A nanobody against a Pseudonocardia DUF4873 protein

Our target is a DUF4873 domain-containing protein from Pseudonocardia, or possibly one domain of it. The site we are looking at is a surface of strands and neighbouring loops, where small and nonpolar residues sit beside a few charged ones.

Here is the target: MTADDEGYRGPATLVVAGETIDVEVLLDARHEPFDGRLHWSGRVRACRRLGELLGTRGGPAEIRTPGHAAVGTLSEPDPWNRFRITGTGPPPFGLDGPPPPETD

And here is the starting nanobody: QVQLQESGGGLVQAGGSLRLSCAASGSVSGIILYGWYRQAPGKQRELVAHSFIGSSPYYADSVKGRFTISRDNAKNTVYLQMNSLKPEDTAVYYCNAIQLGSGNVLDNYWGQGTQVTVSS

Numbering runs sequentially along each chain, not by an antibody scheme. Every structure and binding change you will meet is a model's prediction, not an observation.

At the outset, the nanobody's CDR2 lies over the target's V15, E62, R64 and A69. CDR1 and CDR3 meet target P60 and V71, and the framework reaches P90. We compare each mutant with the baseline, the best design so far. Substitutions are always in the nanobody.

1. We begin in CDR2, with F to L at position 52 and S to A at position 55. Predicted binding is weaker. The F52 ring lies against target V15, A61, E62 and V71, whereas leucine only grazes V15 and E62. Alanine loosens the contact with V15, and the nanobody's Y58 loses a hydrogen bond to the backbone of target H68. This mutant alone cannot separate the two substitutions.

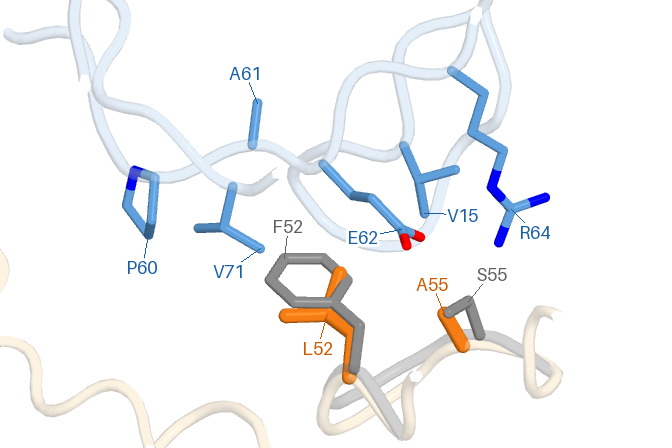
F to L at position 52 and S to A at position 55 near target V15, E62 and V71, with old side chains gray, new ones orange and target residues blue. The close-ups each come from a single predicted structure, whose polar contacts are dashed; a bond that most other predictions lack is treated as absent in the text.

2. Next come F to Y at position 52 and Y to N at position 58, both in CDR2. The modelled interaction gets much weaker, and no reliable pose emerges. Y58 normally rests against target R64 and A69, a surface asparagine may be too short to cover. The new hydroxyl at 52 could also crowd its site.

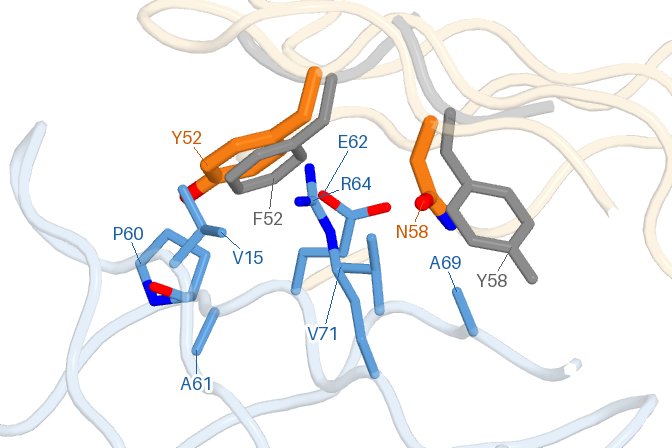
F to Y at position 52 and Y to N at position 58, with target V15, E62, R64 and A69.

3. With S to T at position 56, predicted binding is essentially unchanged. This CDR2 residue hydrogen-bonds to target R64 through its backbone, which threonine does just as serine did. The baseline stays.

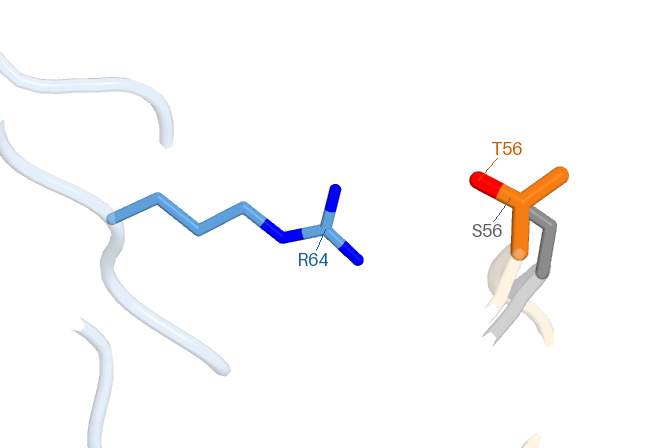
S to T at position 56, beside target R64.

4. Now take F to L at position 52 by itself. It underperforms in silico. Again, broad contact with target V15, A61, E62 and V71 shrinks to a light touch on V15 and E62. This substitution is therefore enough to do harm, probably because leucine cannot span the patch as a flat ring does.

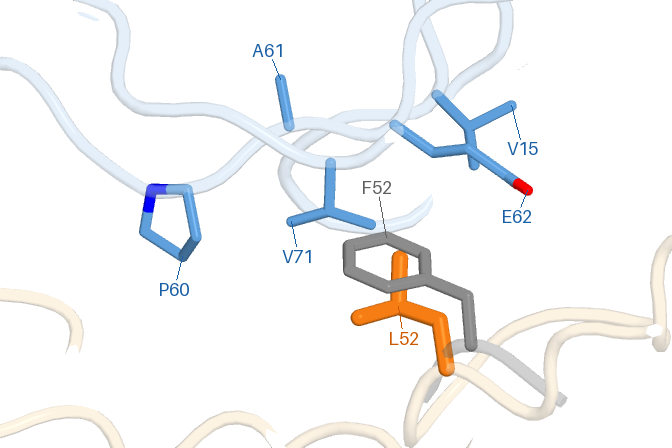
F to L at position 52, among target V15, A61, E62 and V71.

5. This mutant pairs S to A at position 55 with N to G at position 104, in CDR3. The modelled interaction holds about level. Alanine only brushes target V15 and R64. Glycine gives up N104's hydrogen bonds to target R57 and T73, barely reaching the latter. Those bonds apparently contribute little overall, and we keep the baseline.

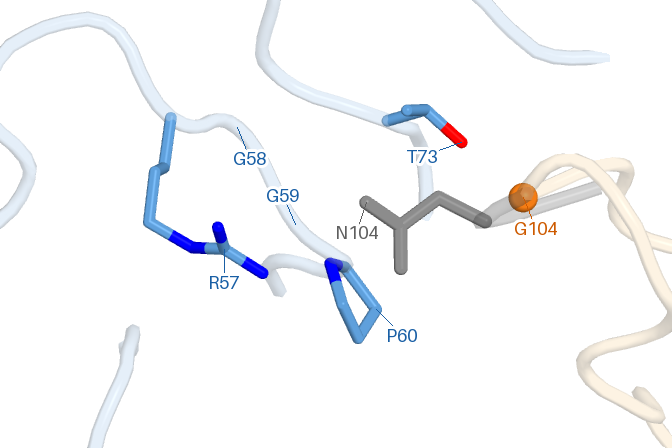
N to G at position 104, near target R57 and T73.

6. What about Y to D at position 58? Predicted binding is far weaker, and the model cannot place the nanobody with confidence. The ring that covered target R64 and A69 is gone, and a negative charge arrives near target E62. As with the earlier asparagine, a short polar side chain seems a poor replacement.

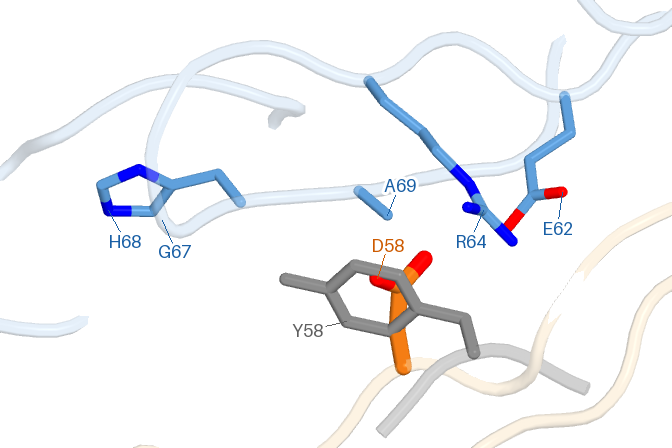
Y to D at position 58, with target E62, R64, H68 and A69.

7. Here we have L to Y at position 33, in CDR1, and L to G at position 106, in CDR3. The pair underperforms badly in silico, with no dependable pose. Both leucines touch target V71 in the baseline, and L106 also covers G72. Tyrosine may be too bulky, or glycine may leave a hole; we cannot tell which.

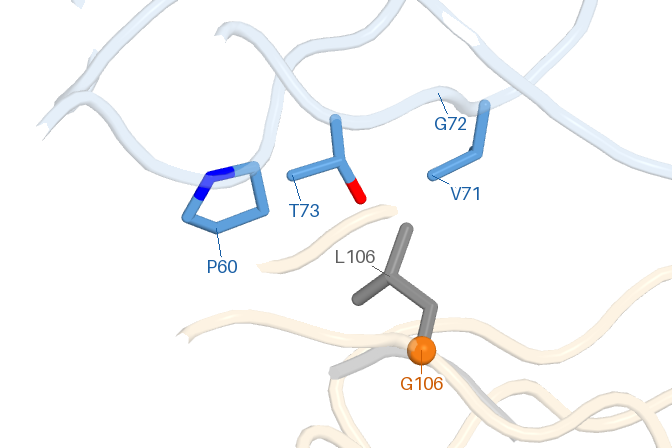
L to G at position 106, by target V71 and G72.

8. Now S to T at position 56 returns, with N to L at position 104. The modelled interaction gets stronger. T56 keeps its backbone bond to target R64. L104 trades asparagine's bond to the R57 backbone for close contact with target G58, G59 and T73. Since T56 alone was neutral, leucine is the likely contributor, perhaps because glycines leave a flat surface for it to cover. Both substitutions enter the baseline.

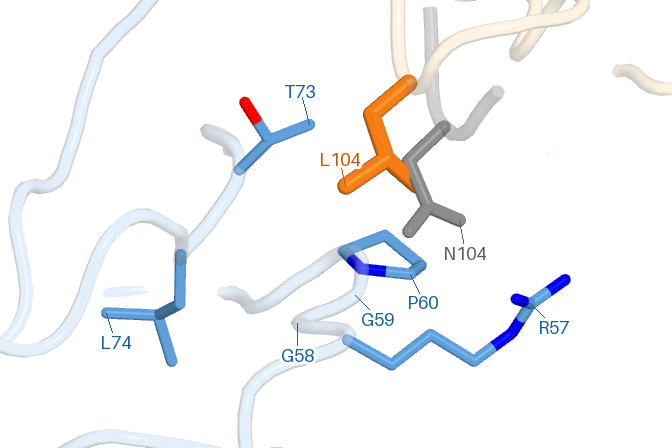
N to L at position 104, alongside target G58, G59 and T73.

9. Y to F at position 58 outperforms that new baseline in silico. Removing the hydroxyl costs the hydrogen bond to the backbone of target H68, but the ring still lies against R64, H68 and A69, and now reaches G67. The ring, then, appears to be what matters. We carry F58 forward.

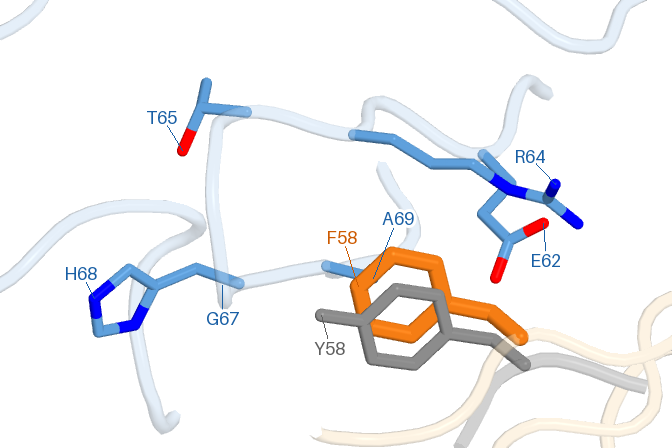
Y to F at position 58, with target R64, G67, H68 and A69.

10. Back in CDR3, we try L to K at position 104 and L to A at position 106. Predicted binding is much weaker, and the pose becomes uncertain. Lysine puts a positive charge near target R57, while alanine offers less to cover V71 and G72. Either could be responsible.

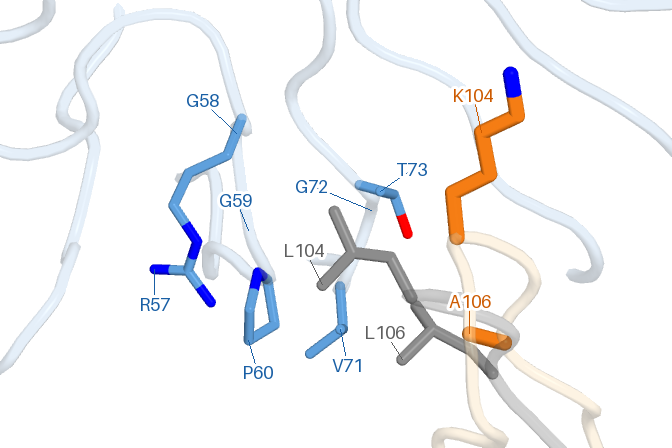
L to K at position 104 and L to A at position 106, with target R57, G58, V71 and T73.

11. Y to M at position 34, in CDR1, leaves the modelled interaction about the same. Neither residue has a lasting contact with the target. Elsewhere, the nanobody's S55 gains hydrogen bonds to target E62 and R64, and its H50 shifts contact from A70 toward E62, without net benefit. The baseline is unchanged.

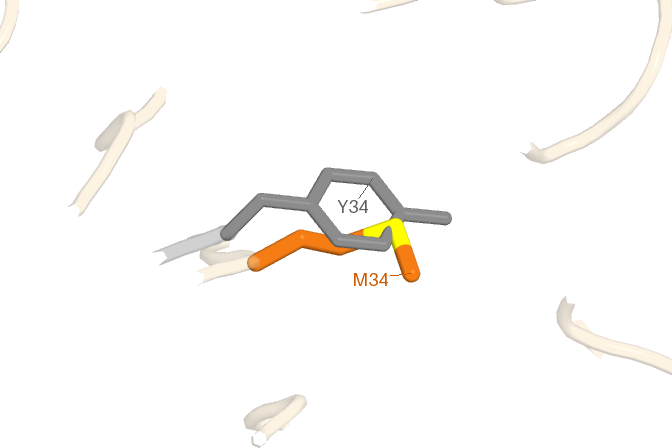
Y to M at position 34, with no target residue close enough to draw.

12. Combine L to N at position 33 with Y to M at position 34, and predicted binding is stronger. N33 touches target V71 as leucine did, and M34 stays off the interface. The nanobody's Q44 now meets target P99, while H50 and S55 add contacts with E62. M34 alone was neutral, which points to N33 or the combination, though the contacts do not clearly explain the gain. Both join the baseline.

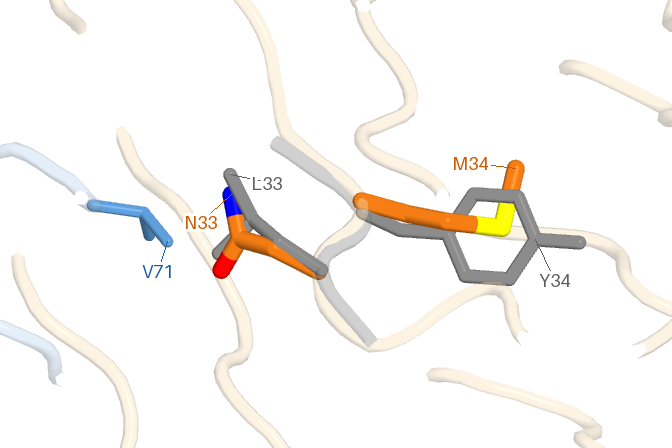
L to N at position 33 and Y to M at position 34, with target V71.

13. With S to A at position 55 and D to E at position 107, the mutant performs comparably in silico. Alanine keeps contact with target V15 but loses serine's hydrogen bonds to E62 and R64, and the nanobody's Q44 leaves target P99. These contacts seem dispensable. Position 107, in CDR3, makes no steady contact either way. We adopt neither substitution.

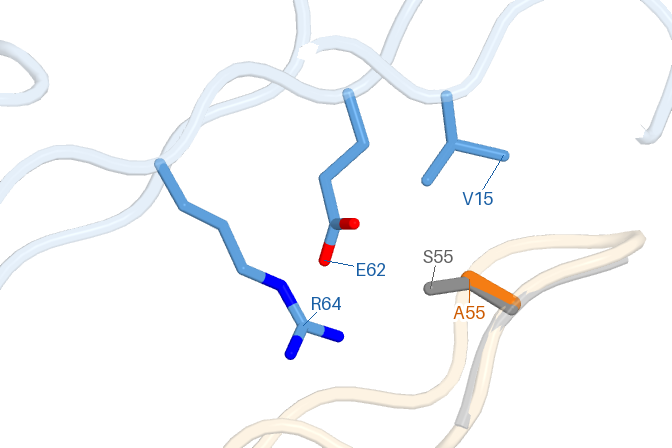
S to A at position 55, near target V15, E62 and R64.

14. Next, F to L at position 58 and L to V at position 106. The modelled interaction gets far weaker. L58 retains target R64 but lets go of G67, H68 and A69, and V106 only skims the area around V71 and G72. Other contacts rearrange, with the nanobody's I32 moving from target P60 to V71. Two smaller side chains plausibly loosen the fit, though we cannot apportion the loss.

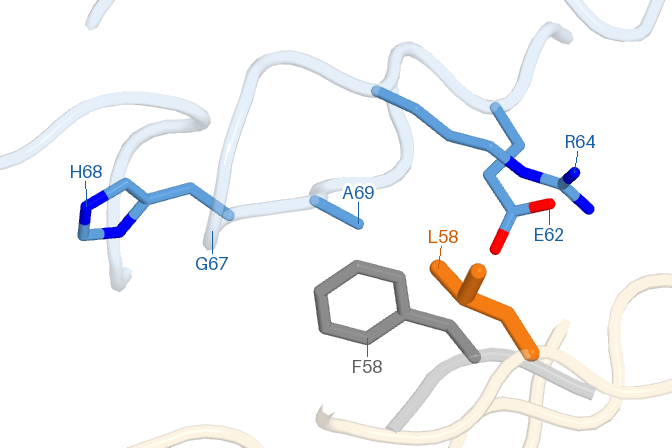
F to L at position 58, with target R64, G67, H68 and A69.

15. S to A at position 55, together with V to I at position 105, makes little difference to predicted binding. Alanine again keeps target V15 and forgoes the bonds to E62 and R64. Neither side chain at 105, in CDR3, steadily engages the target. The baseline stands.

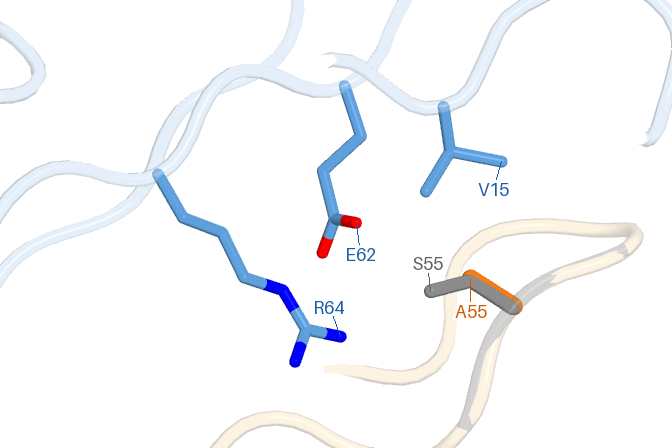
S to A at position 55, beside target V15, E62 and R64.

16. For V to T at position 28, in CDR1, and V to I at position 105, the modelled interaction is much as before. Neither position holds a contact with the target, before or after, which probably explains the indifference. Neither substitution is kept.

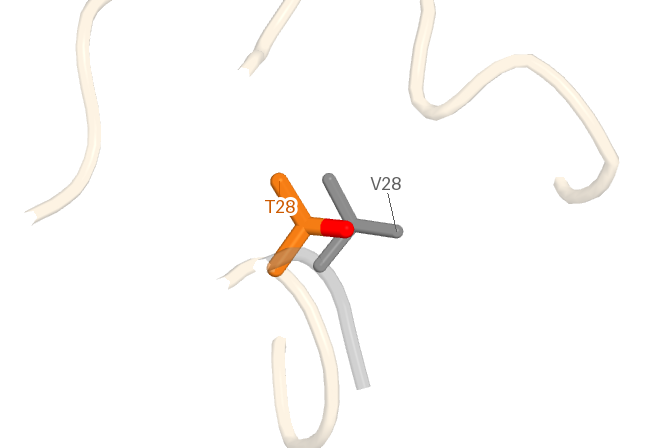
V to T at position 28, with no target residue near enough to show.

Our best design is therefore mutant 12, carrying N33, M34, T56, F58 and L104. Its interface is modelled with confidence, and its predicted binding is far stronger than at the start.

Here is its sequence: QVQLQESGGGLVQAGGSLRLSCAASGSVSGIINMGWYRQAPGKQRELVAHSFIGSTPFYADSVKGRFTISRDNAKNTVYLQMNSLKPEDTAVYYCNAIQLGSGLVLDNYWGQGTQVTVSS

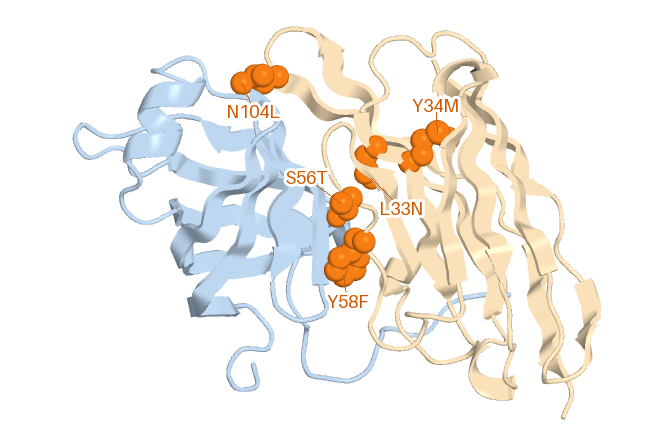
The whole final complex, with the target pale blue, the nanobody pale orange and side chains that differ from the start as orange spheres.

So what does this target want? The predictions favor two aromatic rings in CDR2: F52 over target V15, A61, E62 and V71, and F58 along target R64 to A69. In CDR3 they favor leucine at 104, over target G58, G59 and T73, and keeping leucine at 106, over V71 and G72. Asparagine suits position 33, at least alongside M34. The nanobody's H50, which hydrogen-bonds to target E62, and its I32, Y37, L47, I98 and L100 also line the interface, but are untested.

Positions 28, 55, 56, 105 and 107 appear to tolerate conservative substitutions. The predictions argue against leucine at 52 and against losing the ring at 58, particularly to aspartate. Shrinking 106, tyrosine at 33 or 52, and lysine at 104 also look risky, though each is tested only in a pair. Overall, the model seems to value well-fitted nonpolar surface here more than individual hydrogen bonds.